Edits to a minibinder against a predicted transcriptional regulator

Our target is a predicted transcriptional regulator, or possibly one domain of it: MPDNKSLKPTESELEILQVLWDKGNATVREVHENLLTFKDVGYTTTLKLMQIMNEKGLVKRNDSFRTHIYKAAVNKEVTQKYMLNKFVSNLFGGSSSQLVMQALGDGKVTPEELDEIQSMLDQLKKKD

Our starting design is a 63-residue minibinder: SEKKRRAIRLLRFIAKLISRILGDEESANEARSIADRLENGEITVDQAEDEFYRLIMRVAENQ

Predicted complex (target, then binder):
């Protein structure tokens, strides 16, 4: 589990990490061009965020060339597992599956949906 | 494939949770859209996964 001071990306930081996980490494321009495919963001905003992410330890900058190349410094699967656990905890208040099923069973959840909840909780515990 | 089918089921289940627990129909519709586009072949499993993680991060930040 990551240290509580360090390595919880924001949504904007996750977007950048996803580009870097896919490409292996990239320049700020390459990241920015990818971000433009789904959001409206300025180049300078992307540059500043990647510099902040380097300072925070989310990415590493390679300064061996005039154009700086970045790579993710956090593991994709570890980060994804953390985000899923946080999301489940927010939905369920950190409660056991039984308490979640009771809350969902207040007149709006079918038996089939209850089975799906249990399957989801089991999947969140599995390793690939 | 098996991974694709599991991803589609999970996305639709997540949409139900977002709708029923959080009352956030816009995010629930986004999760359903990801599932539909994956099922229709408009996006790959990897693209659906990336969109899914962006969605749940946004939902968690809005809490």
């Amino acid at each position: 589990m990551p240290d509580n001071k360090s390595l919880k990306p924001t949504e904007s930081e996750l977007e950048i990490l996803q580009v870097l996980w896919d490409k292996g490494n990239a320049t700020v321009r390459e990241v920015h061009e990818n971000l433009l495919t789904f959001k409206d963001v300025g180049y300078t905003t992307t540059l500043k965020l990647m510099q902040i992410m380097n300072e925070k330890g989310l990415v590493k900058r390679n300064d061996s060339f005039r154009t700086h190349i970045y790579k993710a410094a956090v593991n994709k699967e570890v980060t994804q597992k953390y985000m899923l656990n946080k999301f489940v905890s927010n939905l369920f208040g950190g409660s056991s599956s039984q308490l979640v099923m009771q809350a969902l069973g207040d007149g709006k959840v079918t038996p089939e949906e209850l089975d799906e909840i249990q399957s989801m909780l089991d999947q969140l515990k599995k390793k690939d | 494939s098996e991974k694709k089918r599991r991803a589609i089921r999970l996305l639709r289940f997540i949409a139900k949770l977002i709708s029923r627990i959080l009352g956030d129909e816009e995010s629930a519709n986004e999760a359903r859209s990801i599932a539909d586009r994956l099922e229709n072949g408009e996006i790959t499993v990897d693209q659906a996964e990336d969109e899914f993680y962006r969605l749940i991060m946004r939902v968690a930040e809005n809490q």

The site has a hydrophobic stretch, including target M83, L84, F87, L91, F92, I117 and M120, and a polar edge around target T10, E11, E15 and Q18. The binder's first helix lays mostly nonpolar side chains along that stretch, while its third helix spans both regions.

Every structure and binding effect here, however plausible, is computed rather than measured. Each mutant is built on the best design so far, which we call the baseline, and compared with it. Residues belong to the binder unless I assign them to the target.

We begin with the L17F and M57E variant, which shows far poorer predicted binding. In the baseline, L17 on the first helix rests against target L91 and F92, and M57 on the third meets target T10, E11 and M83. The mutant cannot be placed reliably, so its contacts are unknown. A glutamate beside target E11 might be repelled, but we cannot separate the edits.

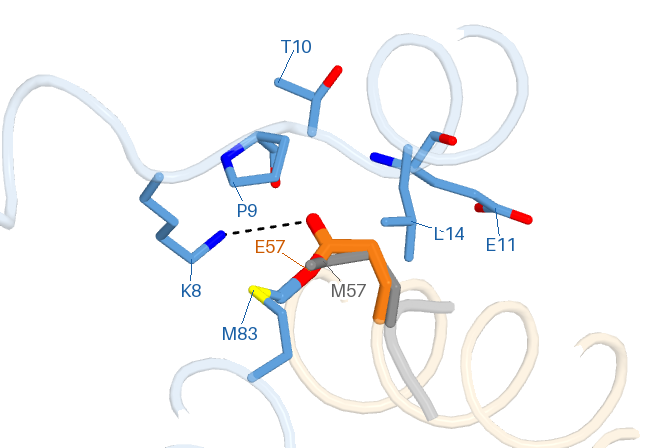
M57E near target T10, E11 and M83, with the old side chain gray, the new one orange and target residues blue. These views use one predicted model apiece and draw its polar contacts as dashes; the discussion ignores those that don't recur across predictions.

Together, R20K and R54Q are likely to be highly detrimental to binding. R20, on the first helix, only grazes the target, whereas R54, on the third, lies against target E15, Q18 and F38 and hydrogen-bonds to that glutamine. No dependable complex emerges, though losing a long, positive side chain beside an acidic surface could be costly.

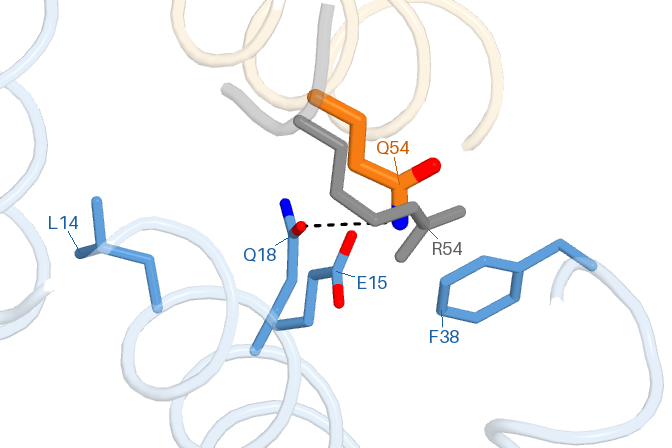
R54Q with target L14, E15, Q18 and F38.

Introducing F13I and Y53L is predicted to lower binding. On the first helix, position 13 shifts from target I117 and M120 to target E113 and I117, and I21 loses target L104. On the third, leucine still meets target Q80 and M83, as tyrosine did. Both edits remove a ring, so thinner packing is a possible cause.

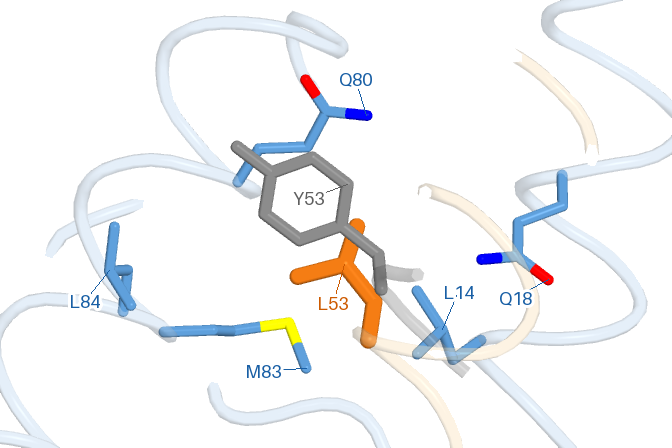
Y53L with target Q80, M83 and L84.

The R20Y and R54S variant shows poorer modelled binding. The tyrosine settles against target K108, but serine hardly reaches the polar edge and drops the hydrogen bond to target Q18. I21 again loses target L104. I suspect R54 matters, although both of its replacements come with an edit at position 20.

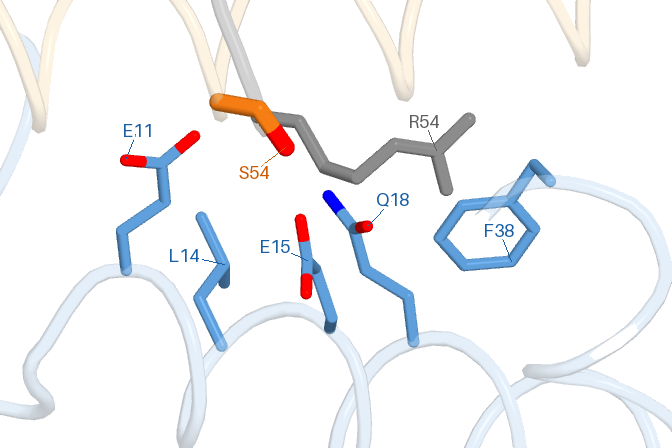
R54S with target E11, E15, Q18 and F38.

The pair I56M and E61V, both on the third helix, is likely to be very damaging to binding. In the baseline, I56 sits among target M83, L84 and F87, and E61 hydrogen-bonds to the backbone of target E11. Valine's side chain cannot make that bond, but without a trustworthy structure this explanation remains a guess.

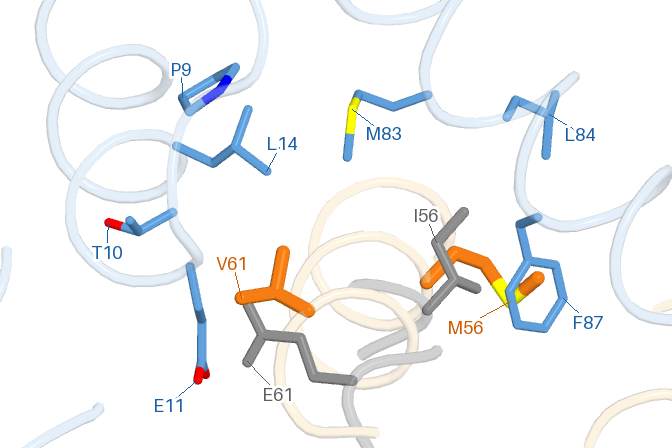
E61V and I56M with target T10, E11, M83, L84 and F87.

Introducing F13I and I56V is expected to leave binding about intact. I13 again meets target E113 and I117, and I21 loses target L104. The shorter V56 keeps target M83 and F87 while letting go of target L84. Both positions seem to tolerate a smaller hydrophobic residue, which points toward Y53L in the earlier pairing. The starting design remains our baseline.

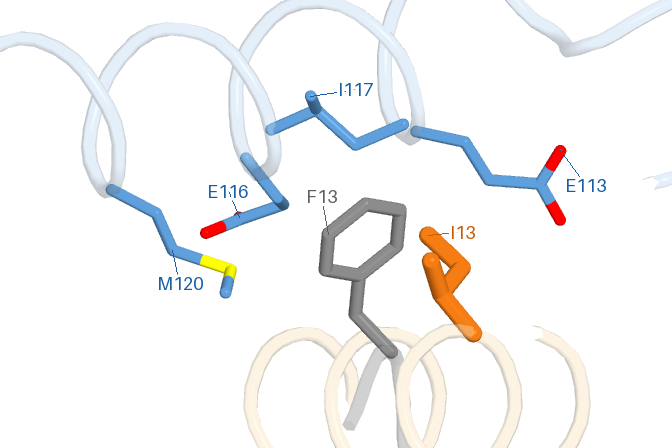
F13I with target E113, I117 and M120.

The K16F and M57A variant shows far better predicted binding. On the first helix, F16 gives up lysine's salt bridge to target E113 and finds no steady partner. A57 keeps only target E11 from methionine's contacts. Elsewhere, D50 gains a salt bridge to target K76, while I14, I21 and Y53 lose some packing. These contacts hardly explain so large a gain, though alanine may relieve crowding at the polar edge. Both edits enter the baseline.

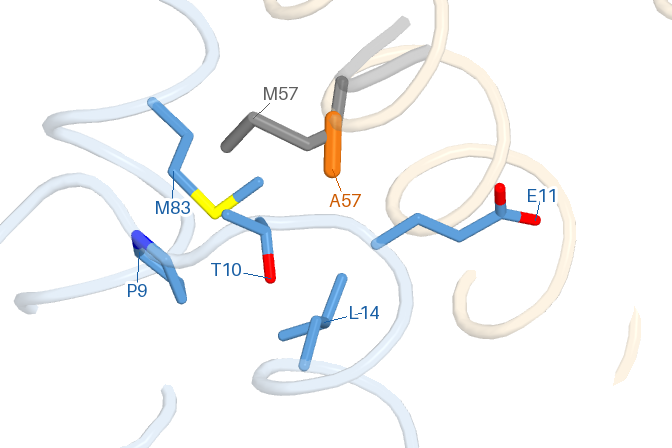
M57A with target T10, E11, L14 and M83.

Relative to this baseline, R6E with A57L is likely to be strongly detrimental to binding. Position 6, on the first helix, has no stable contact before or after. Leucine trades alanine's contact with target E11 for target T10, L14 and M83. Despite gains elsewhere, D50 loses its salt bridge and R54 its packing against target Q18. Perhaps the added bulk displaces the third helix.

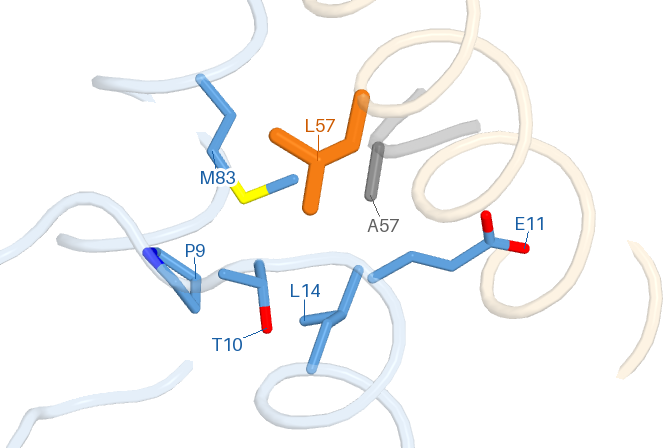
A57L with target T10, L14 and M83.

Introducing I56M and E61S lowers computed binding. Methionine adds target L84 to the contact isoleucine has with target F87, although F52 loses that same leucine. Serine gives up both the packing of E61 against target T10 and its bond to the backbone of target E11. That lost anchor seems the likelier cause, but methionine could contribute.

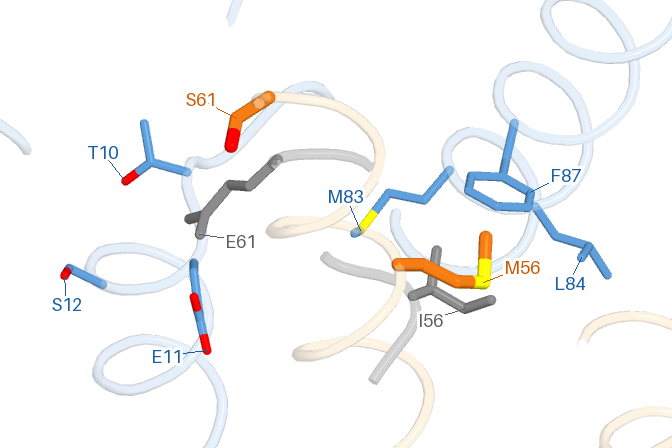
I56M and E61S with target T10, E11, L84 and F87.

The R20W and A57L variant shows much poorer predicted binding. Neither residue at position 20 holds the target steadily. L57 reaches beyond target E11 to target L14 and M83, and R54 again stops packing against target Q18. Leucine has now fared badly with different partners, which suggests that this spot needs a small residue even though a larger one touches more.

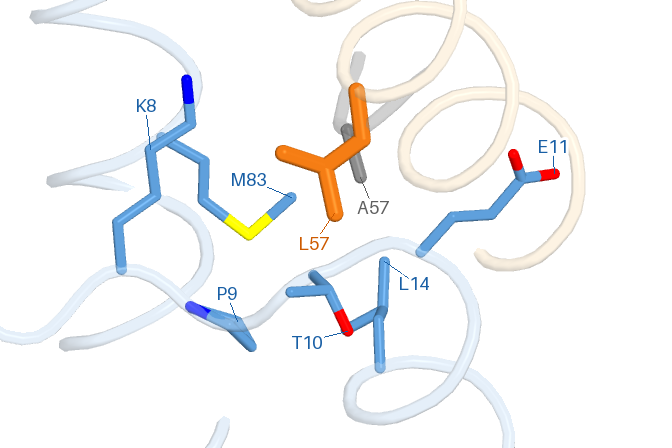
A57L with target E11, L14 and M83.

Together, F13I and L17F are likely to be neutral for binding. Position 13 loses its hold on target I117 and L121. Position 17 leaves target L91, keeps target F92 and picks up target L121 and L124. F16 also meets target L124, and R20 forms a salt bridge with target D128. Gains along the first helix may offset the losses, and we keep the baseline.

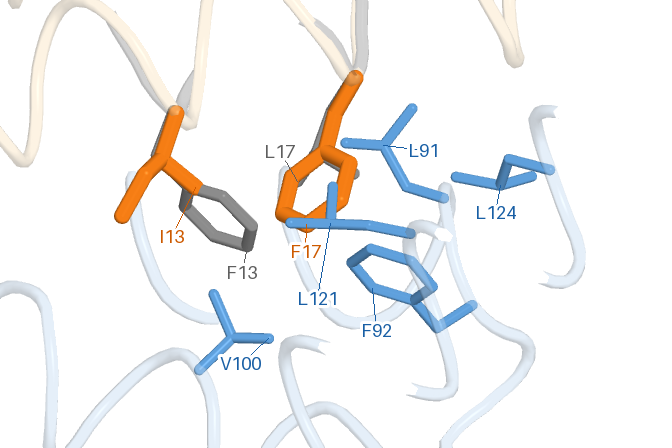
L17F and F13I with target L91, F92, L121 and L124, the old binder overlaid on the new pose.

Introducing L22V and E61L is predicted to lower binding sharply. In the baseline, L22 on the first helix touches target L91, and E61 holds the backbone of target E11. The mutant has no convincing placement. Shortening one side chain and making the other nonpolar might loosen both helices at once.

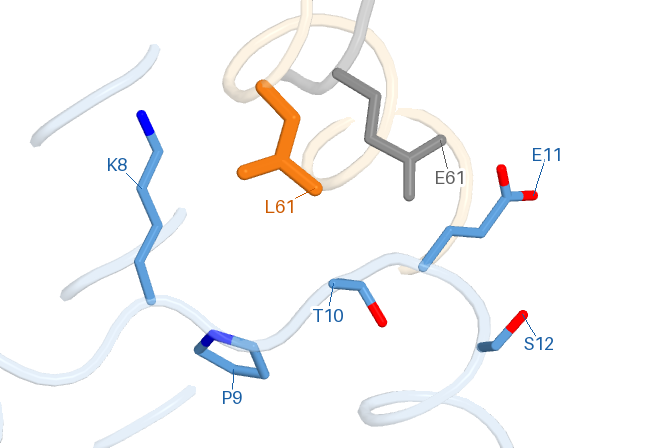
E61L with target P9, T10, E11 and S12.

The R9M and L17W variant shows essentially unchanged modelled binding. Position 9, on the first helix, has no lasting contact either way. Tryptophan keeps target F92 but loses target L91, while I56 gains target M83. Position 17 apparently accepts several large hydrophobic residues, which makes M57E the stronger suspect in our first mutant. Neither edit is kept.

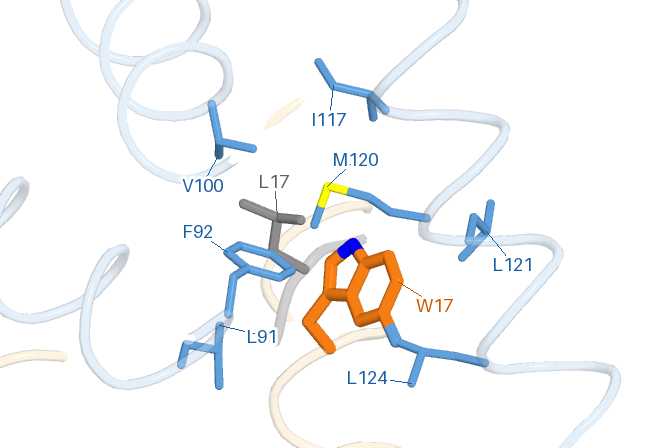
L17W with target L91, F92, L121 and L124.

The combination of Y53V and E61Y is likely to be severely detrimental to binding. It replaces the ring lying against target Q80 and the carboxylate beside target T10 and E11. The new arrangement is too uncertain to read. Valine is short and a poor helix former, and tyrosine may be too bulky to stand in for glutamate.

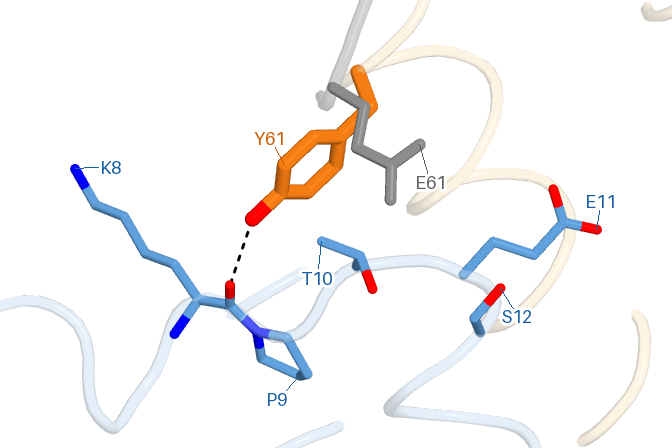
E61Y with target P9, T10, E11 and S12.

Introducing R58Y and E61P is expected to reduce binding. Y58, on the third helix, still leans on target E11 but cannot form arginine's salt bridge with it. Proline loses the backbone hydrogen bond and merely brushes target K8. I14 regains target F87, which apparently does not make up for the lost polar interactions.

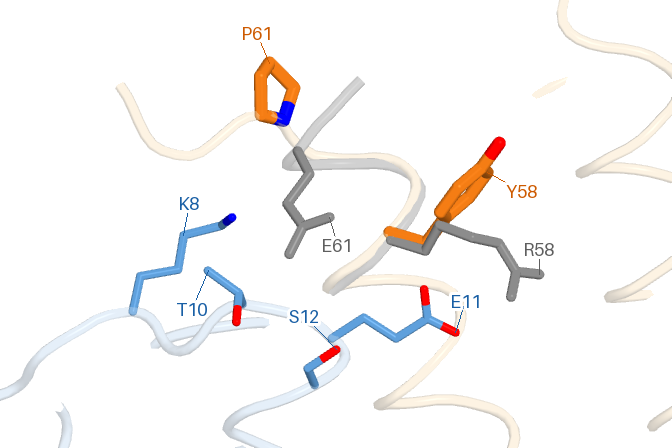
E61P and R58Y with target K8, T10 and E11.

The R20F and Q63R variant shows poorer computed binding. Phenylalanine finds target L99 and A103 where arginine had no steady partner, and position 63, at the binder's tail, stays unengaged. I14 and I56 also gain packing, so the contacts do not explain this decline.

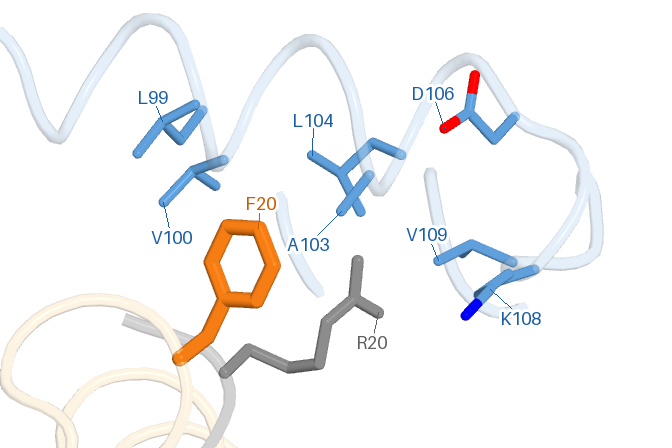
R20F with target L99, A103 and L104.

Together, L11I and I56L are likely to be beneficial for binding. Position 11, on the first helix, has no steady target contact in either form. L56 covers target L84 and F87, where isoleucine reached only the latter. L10 and I14 also close on target L84, and Y53 regains target M83. Changed branching may let the two helices fit this patch more snugly, though neither edit is tested alone. Both join the baseline.

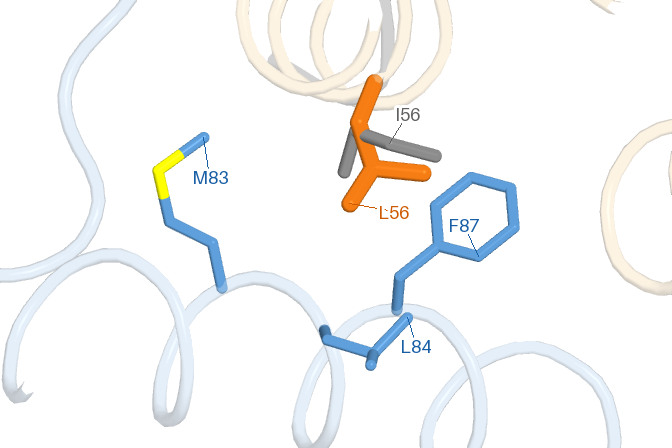
I56L with target M83, L84 and F87.

Introducing Y53A and E61N is predicted to weaken binding. Alanine keeps target Q80 but loses target M83, and asparagine lets go of target T10 and E11. R54 gains target L14, yet the losses at the edited positions plausibly outweigh that. The baseline stands.

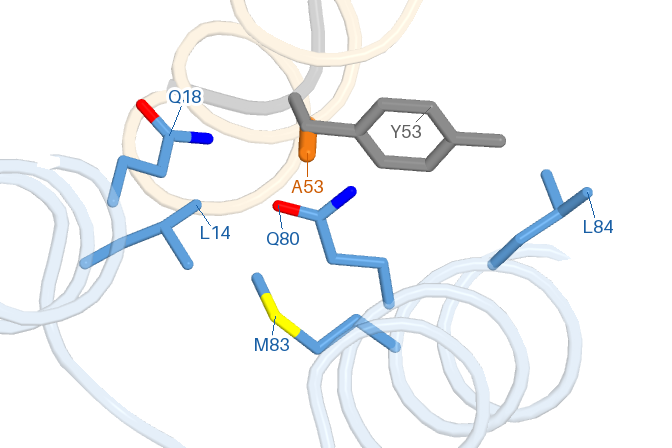
Y53A with target Q80, M83 and L84.

The best design overall carries L11I, K16F, I56L and M57A, and is predicted to bind far better than the start: SEKKRRAIRLIRFIAFLISRILGDEESANEARSIADRLENGEITVDQAEDEFYRLLARVAENQ

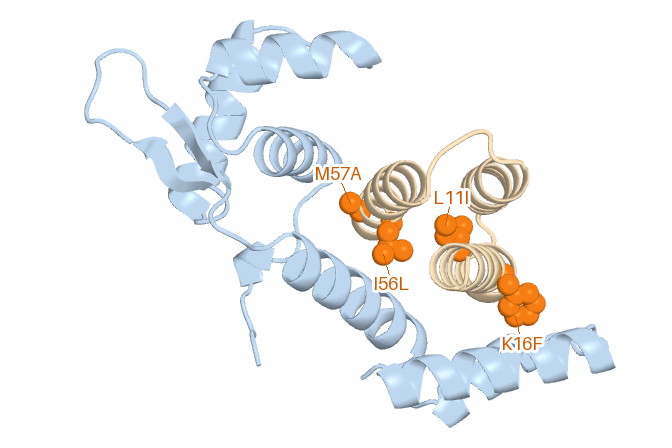
The final complex, with the target pale blue, the binder pale orange and the side chains that differ from the start as orange spheres.

So what does this target want? The predictions favor a continuous hydrophobic face across two helices. In the final complex, which is modelled with confidence, L10, I14 and L56 cover target L84, while I18, L56 and V59 cover target F87. L17, I21 and L22 meet the patch formed by target L91 and F92, and F13 and F16 reach target I117. Positions 13 and 17 seem to accept other sizeable hydrophobic residues without gain. Leucine appears the best choice tried at 56, where methionine occurs only in poorer mutants that also lose E61.

At the polar edge, the predictions are more particular. They favor a small residue at 57, tyrosine at 53 against target Q80 and M83, and charged partners around them: D50 for target K76, R54 for target E15 and Q18, and R58 for target E11. They also favor glutamate at 61, whose hydrogen bond to the backbone of target E11 seems worth the nearby like charge. Every mutant that replaces it fares worse, especially those with valine, leucine or tyrosine there.

Because the edits come in pairs, these preferences are inferences. With that caution, the predictions argue against adding bulk or negative charge at 57, trimming Y53, or giving up R54, R58 or E61. They also favor keeping R20, which pairs with target E113 in the final complex and is replaced only in mutants that fare worse.